Ranking minibinder variants against a VapC9 protein

The binder covers a patch of helices and loops on an archaeal VapC9 PIN-like domain-containing protein. This surface mixes hydrophobic side chains, charged groups and exposed backbone.

Target sequence: MAKVLVDTCGWIAIIEAGLNIDHSMADIVGDFEPVLLQKVLKELERIQSNSTTPLLLELLVSRSEIIDGPEEANHPDDQLVIVASTEKWPVLTVDRLLKQRLIEMNCAYIEVMGGQNLRLVTL

Starting binder, a helical design of 93 residues: GRRQRERFRRAMRRKSRDAIAFARRIGLSRRAIRELRRLLRAGIRYVLALVNERTTEAEAMELFDEWIERFLIFWYGRRRGEELFREFIRLQQ

Predicted complex (target, then binder):
């Protein structure tokens, strides 16, 4: 079973695209389990509290393994890069700078294409 | 006020029961129904946190309906989810 780290903007992109994450991921990683850093979850909770659009965080949480990131990194992006490079898990994200950092570390990422599909990007 | 919030809560709880019944009718699994229940409880709390004395019942129900629509889109994709949502709303009459 593949594990996929979830970035804040990645989940928002899934919700905004109206994608079924189970079906979309099946074609690229097969069966998978989302992994959610506590710092990313807190960021999503803050965004939902300031938004009129539901982010369905209850569904993300119920599907995810929730972990604490490395204590030496404060920013969620830094934690995502550390965990991705250590565990060799792809990161679901649409953030251009984070994608760039991941590729530089030989880490895969999954992005939302044109609001309709997911794509796994590797070196 | 408190009476307004109680009216909205009752309306949303009634709609939640109808949404659960609809989800069962269209064949969602027991796990999906459990997720929907949890989601709808959170949606009620969210809407009640946003409403004020100027909020109409229609506005509150629109906010809550979006939680149901987003859930259907999540499970069925945008096209099918939106279609099912329109069917649910039609049955609500």
């Amino acid at each position: 079973m593949a594990k996929v780290l979830v970035d804040t903007c990645g989940w928002i992109a899934i919700i905004e695209a109206g994608l079924n994450i189970d079906h979309s991921m099946a074609d690229i990683v097969g069966d998978f389990e989302p992994v959610l850093l506590q710092k990313v979850l807190k960021e999503l909770e803050r965004i939902q509290s300031n938004s009129t659009t539901p982010l369905l965080l209850e569904l993300l949480v119920s599907r995810s393994e929730i972990i604490d990131g490395p204590e030496e990194a404060n920013h969620p992006d830094d934690q995502l890069v550390i965990v991705a490079s250590t565990e060799k898990w792809p990161v679901l994200t649409v953030d251009r700078l984070l994608k760039q950092r991941l590729i530089e570390m030989n880490c895969a990422y999954i992005e939302v294409m044109g609001g309709q599909n997911l794509r796994l990007v590797t070196l | 006020g408190r009476r307004q919030r109680e009216r909205f809560r009752r309306a949303m709880r009634r709609k939640s029961r109808d949404a659960i019944a609809f989800a069962r009718r269209i064949g969602l699994s027991r796990r999906a129904i459990r997720e929907l229940r949890r989601l709808l409880r959170a949606g009620i709390r969210y809407v009640l946190a946003l409403v004020n004395e100027r909020t109409t019942e229609a506005e509150a129900m629109e906010l809550f309906d979006e939680w149901i629509e987003r859930f259907l889109i999540f499970w069925y994709g945008r096209r099918r989810g939106e279609e099912l949502f329109r069917e649910f709303i039609r049955l609500q009459q």

All structures and changes in binding described here are computed predictions, not measurements. Each round alters the working design, the best so far, and is compared with it.

Problem: Binder F74, on helix 3, rests against target W11, I21, L56, L59 and R63, and its backbone hydrogen-bonds to N20. What does F to L at position 74 do?

Solution: It ranks far worse, and no reliable binding arrangement emerges. Leucine is also hydrophobic, but probably cannot fill the space as the phenyl ring does.

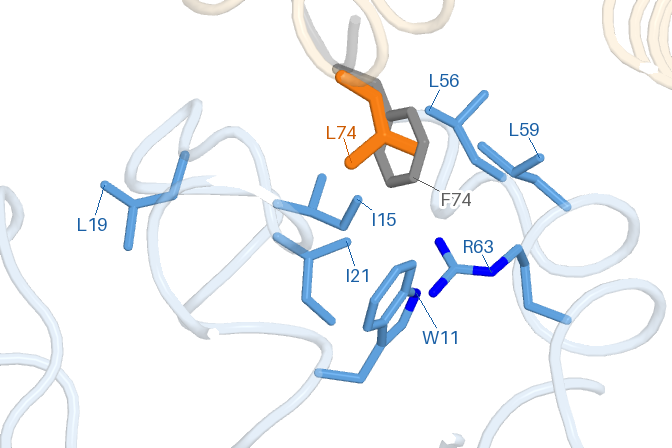
F to L at position 74 (old side chain gray, new orange) among target residues in blue, including W11, I21 and L59. Each close-up shows one of several predicted models, with close polar atoms joined by dashes; only those that persist from model to model count as bonds in the text.

Problem: Binder R31, on helix 2, lies near the similarly charged target R63. How does R to E at position 31 fare?

Solution: The substitution is predicted to be harmful. Although the charges are now opposite, E31 makes no lasting target contact, and the contacts leave the decline unexplained.

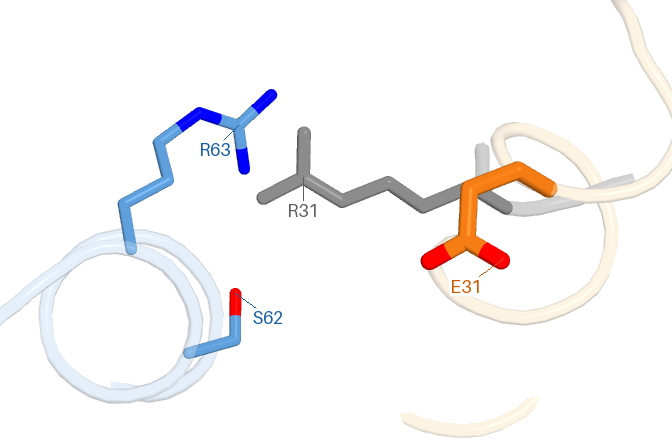
R to E at position 31, with target S62 and R63.

Problem: Binder E35 touches target L59, hydrogen-bonds to S62 and forms a salt bridge with R63, while binder L39 meets target L56 and E58. What follows from E to H at position 35 with L to Y at position 39?

Solution: The pair ranks far worse, leaving the binder's placement uncertain. A lost charge pair or crowding by tyrosine could be responsible.

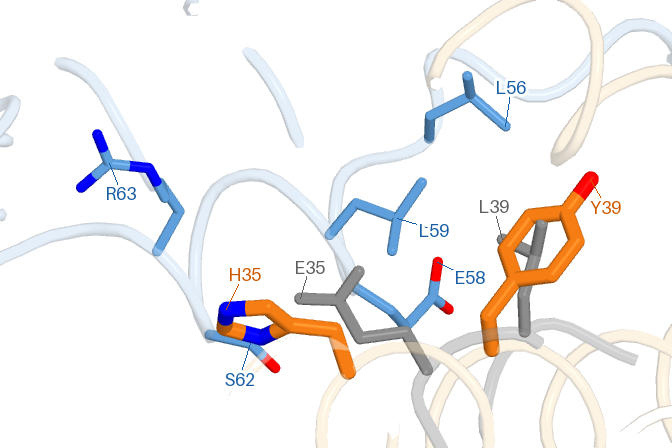
E to H at position 35 and L to Y at position 39, with target L56, L59 and R63.

Problem: Binder R78, on helix 4, hydrogen-bonds to the backbone of target E16, and its own backbone bonds to that of target G18. What about R to L at position 78?

Solution: This is predicted to be very harmful, and no convincing complex forms. Leucine's side chain cannot donate hydrogen bonds, so an anchor is probably lost.

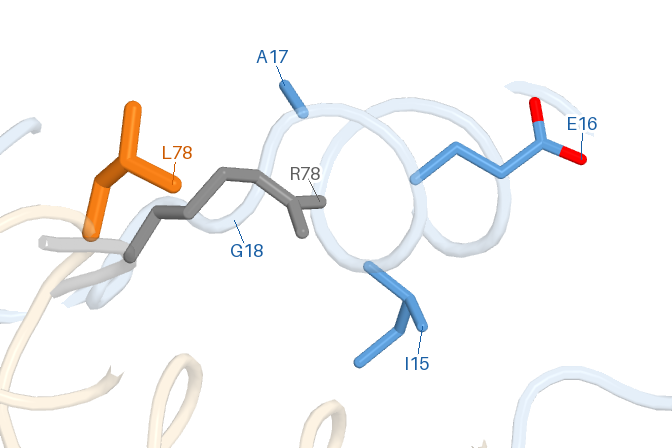
R to L at position 78, with target E16 and G18.

Problem: Binder F71, on helix 3, only grazes target L56 and L59. How does F to D at position 71 rank?

Solution: It ranks far worse, with no dependable fit. Aspartate probably pays heavily for bringing charge beside these leucines, and the ring may also support the binder's fold.

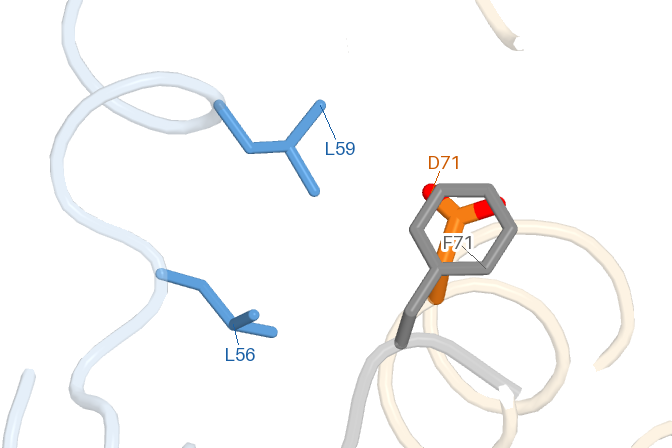
F to D at position 71, with target L56 and L59.

Problem: Binder Y46, on helix 2, hydrogen-bonds to the backbone of target loop residues S51 and T52. What does Y to G at position 46 do?

Solution: It is predicted to be very harmful, and the binder has no clear placement. Glycine lacks a side chain to bond with and may loosen the helix.

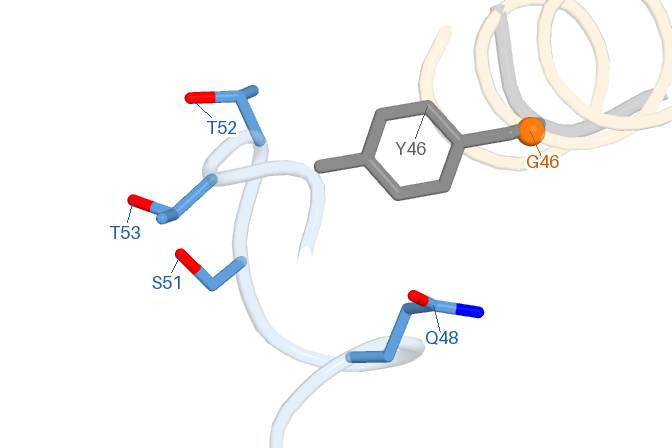
Y to G at position 46, with target S51 and T52.

Problem: Binder R70, on helix 3, bonds to the backbone of target I15 and lies against P54 and L56. How does R to W at position 70 fare?

Solution: The variant ranks far worse, without a trustworthy docked structure. Rigid, bulky tryptophan may not fit where a flexible polar chain reaches the backbone.

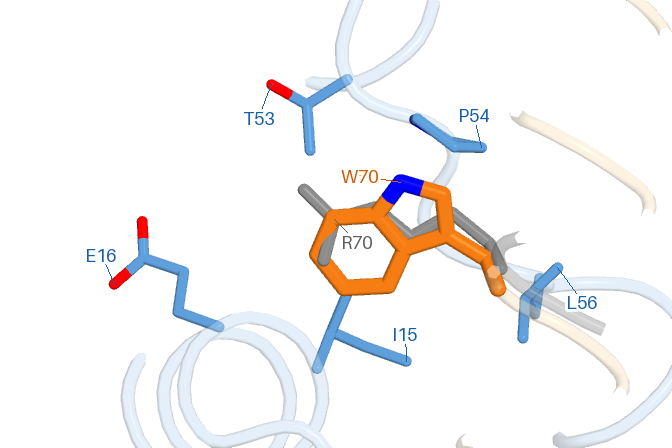
R to W at position 70, with target I15, P54 and L56.

Problem: Binder R31 is near target R63, binder L63 on helix 3 has no consistent contact, and binder F74 occupies the hydrophobic patch. What comes of R to K at position 31, L to A at position 63 and F to V at position 74?

Solution: Together they are predicted to be very harmful, yielding no reliable complex. Shrinking F74 is a plausible cause, given the leucine result, but the effects cannot be separated.

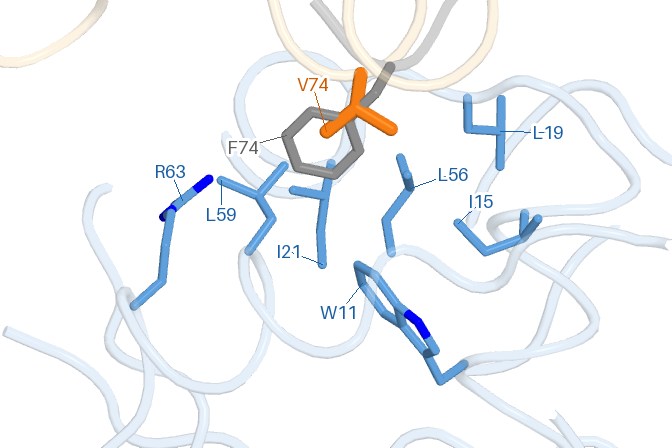
F to V at position 74, with target W11, I21 and L59.

Problem: The working design is still the start, with its Y46 bonded to the backbone of target S51 and T52. What about Y to N at position 46?

Solution: It ranks far better and becomes the working design. N46 bonds to the backbone of target Q48. Binder L50 and L63 now meet target T52, and binder W67 meets target Q48. Binder F74 loses target W11, while binder W75 and R78 lose their backbone bonds to target N20 and G18, respectively. The shorter amide probably lets the helices settle closer around target T52.

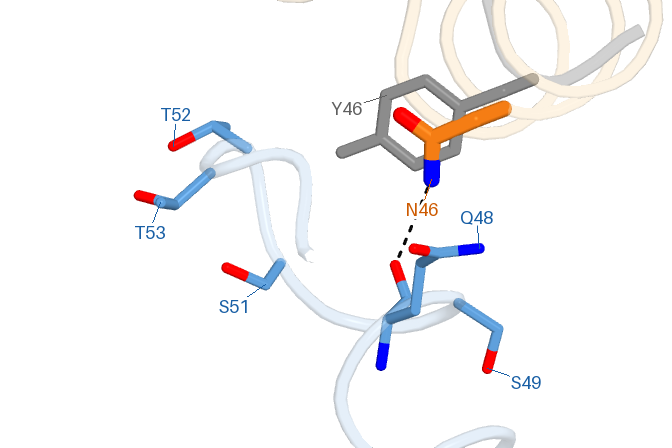
Y to N at position 46, with target Q48, S51 and T52.

Problem: Binder E35 still engages target L59, S62 and R63. What does E to H at position 35 do alone?

Solution: The design ranks far worse. H35 keeps only target L59, and although binder F74 regains target W11 and binder W75 regains target N20, other contacts slip away. Mostly neutral histidine is probably a poor replacement for the carboxylate.

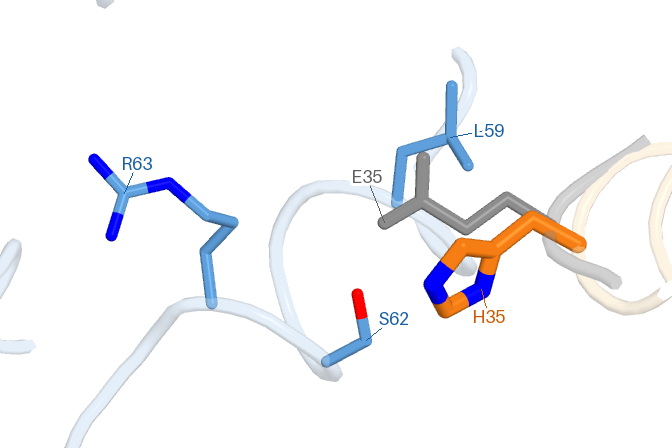
E to H at position 35, with target L59, S62 and R63.

Problem: Binder L39 touches target L56 and E58, binder E66 touches target P54, and binder R70 engages target I15, P54 and L56. How do L to V at position 39, E to A at position 66 and R to Q at position 70 fare?

Solution: The set is predicted to be helpful and is carried forward. V39 meets target L56 and L59, A66 stays on target P54, and Q70 keeps arginine's contacts while also resting on target I15. Binder E35 loses its bond to target S62. Smaller side chains may fit more snugly, though none can be credited alone.

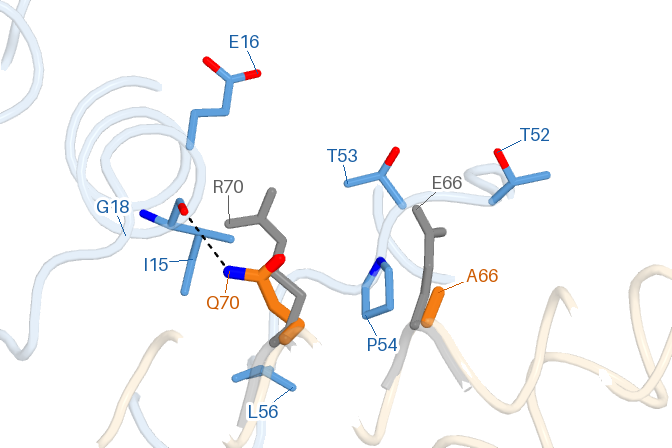
R to Q at position 70 and E to A at position 66, with target I15, P54 and L56.

Problem: Binder F74 now touches target N20, I21, L56, L59 and R63, with a backbone bond to N20. What does F to W at position 74 bring?

Solution: It ranks worse. W74 retains those contacts except target I21. Since leucine also ranks lower, this site seems to select for shape as well as hydrophobicity.

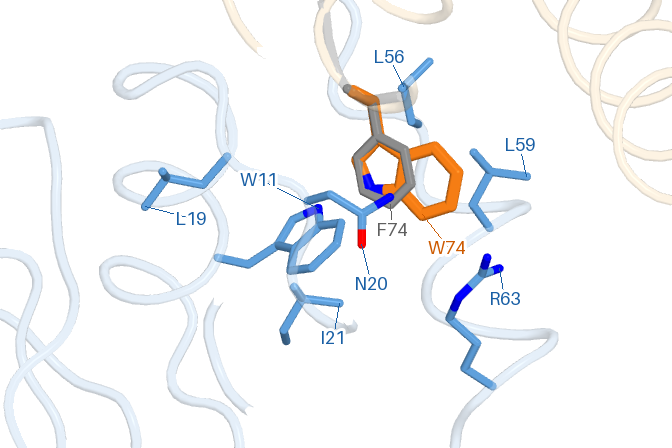
F to W at position 74, with target N20, I21 and L59.

Problem: On helix 2, binder R38 leans on target E58 and binder L50 on target T52. What follows from R to I at position 38 with L to H at position 50?

Solution: The pair ranks better and joins the working design. Both contacts persist, and H50 adds a bond to the backbone of target S49. Binder N46 gains a bond to the backbone of target S51, and binder W75 one to target N20. Binder F74 trades target N20 for W11, and binder Q70 loses its bond to target I15. Added backbone bonding may explain the gain, but neither substitution is tested alone.

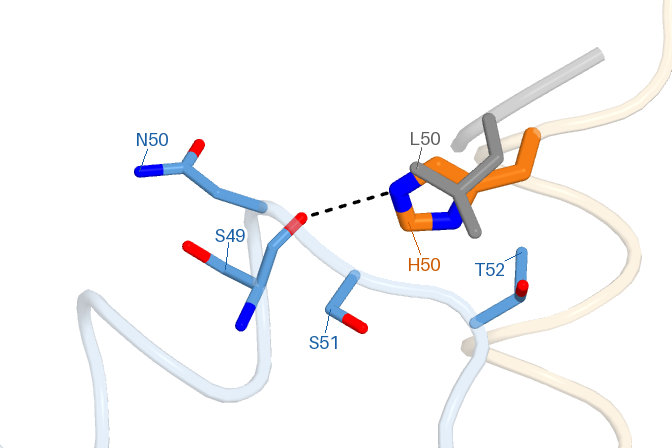
L to H at position 50, with target S49 and T52.

Problem: Binder E35 touches target L59 and pairs with R63. How does E to M at position 35 fare?

Solution: It is predicted to be harmful. M35 keeps target L59 but loses the salt bridge, and binder F74 leaves target R63, although binder Q70 and F74 recover their hydrogen bonds. As with histidine, the missing negative charge is the likely cost.

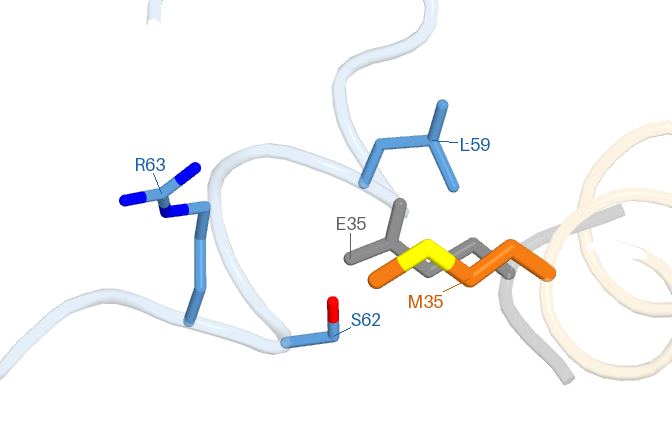
E to M at position 35, with target L59 and R63.

Problem: Binder W75, on helix 3, bonds through its backbone to target N20. What about W to D at position 75?

Solution: It is predicted to be harmless but brings no gain, so the working design stands. D75 keeps the bond, presumably because it needs no particular side chain.

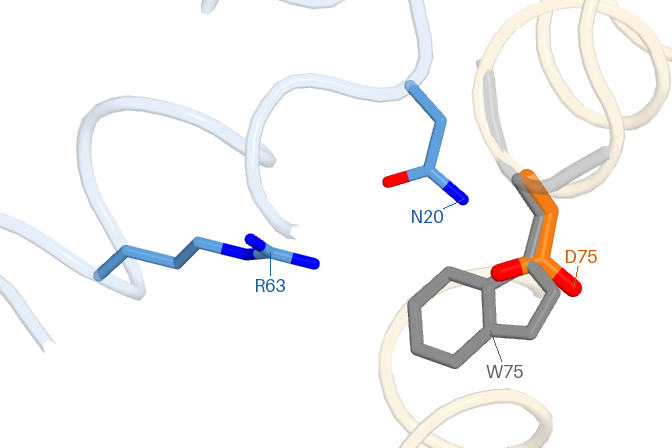
W to D at position 75, with target N20 and R63.

Problem: Binder loop residue R54 has no lasting target contact, and binder W75 has its backbone bond to target N20. What do R to A at position 54 and W to Y at position 75 do?

Solution: The variant ranks about the same and is not kept. A54 remains unengaged, while Y75 keeps the backbone bond and adds a hydrogen bond to target R63. That bond may merely replace one with water.

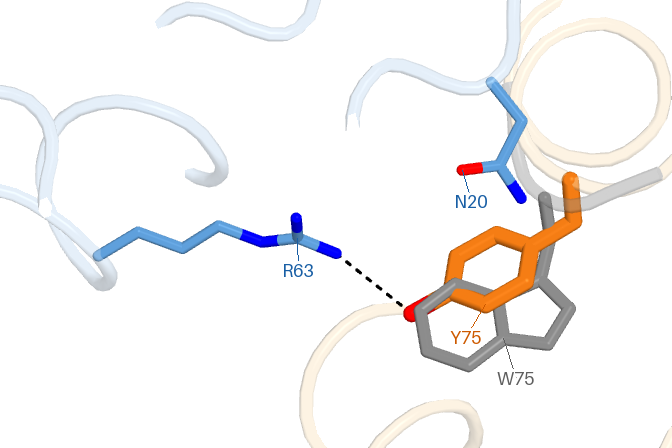
W to Y at position 75, with target N20 and R63.

The best design overall carries I38, V39, N46, H50, A66 and Q70. It ranks far better than the start, with a confidently predicted interface.

Final sequence: GRRQRERFRRAMRRKSRDAIAFARRIGLSRRAIRELRIVLRAGIRNVLAHVNERTTEAEAMELFDAWIEQFLIFWYGRRRGEELFREFIRLQQ

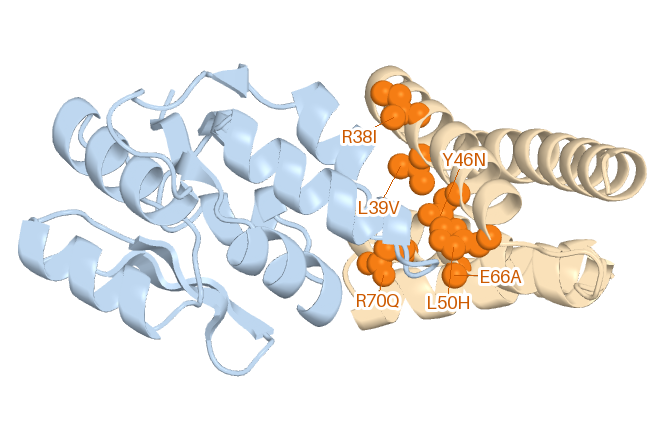
The final complex, with the target pale blue, the binder pale orange and side chains that differ from the start as orange spheres.

For this target, the predictions favor a hydrophobic center with polar anchors around it. Binder F74 and F71 cover the patch around target L56 and L59, binder E35 supplies a negative charge for target R63, and binder R78 reaches the backbone of target E16. A short amide at binder position 46, bonding to the backbone of target Q48 and S51, gives the clearest gain. Binder V39, A66 and Q70 are favored as a group, as are I38 and H50, while position 75 tolerates varied side chains.

In the binder, the predictions argue against resizing F74, putting aspartate at 71 or glutamate at 31, removing the charge at 35, and using glycine at 46, tryptophan at 70 or leucine at 78.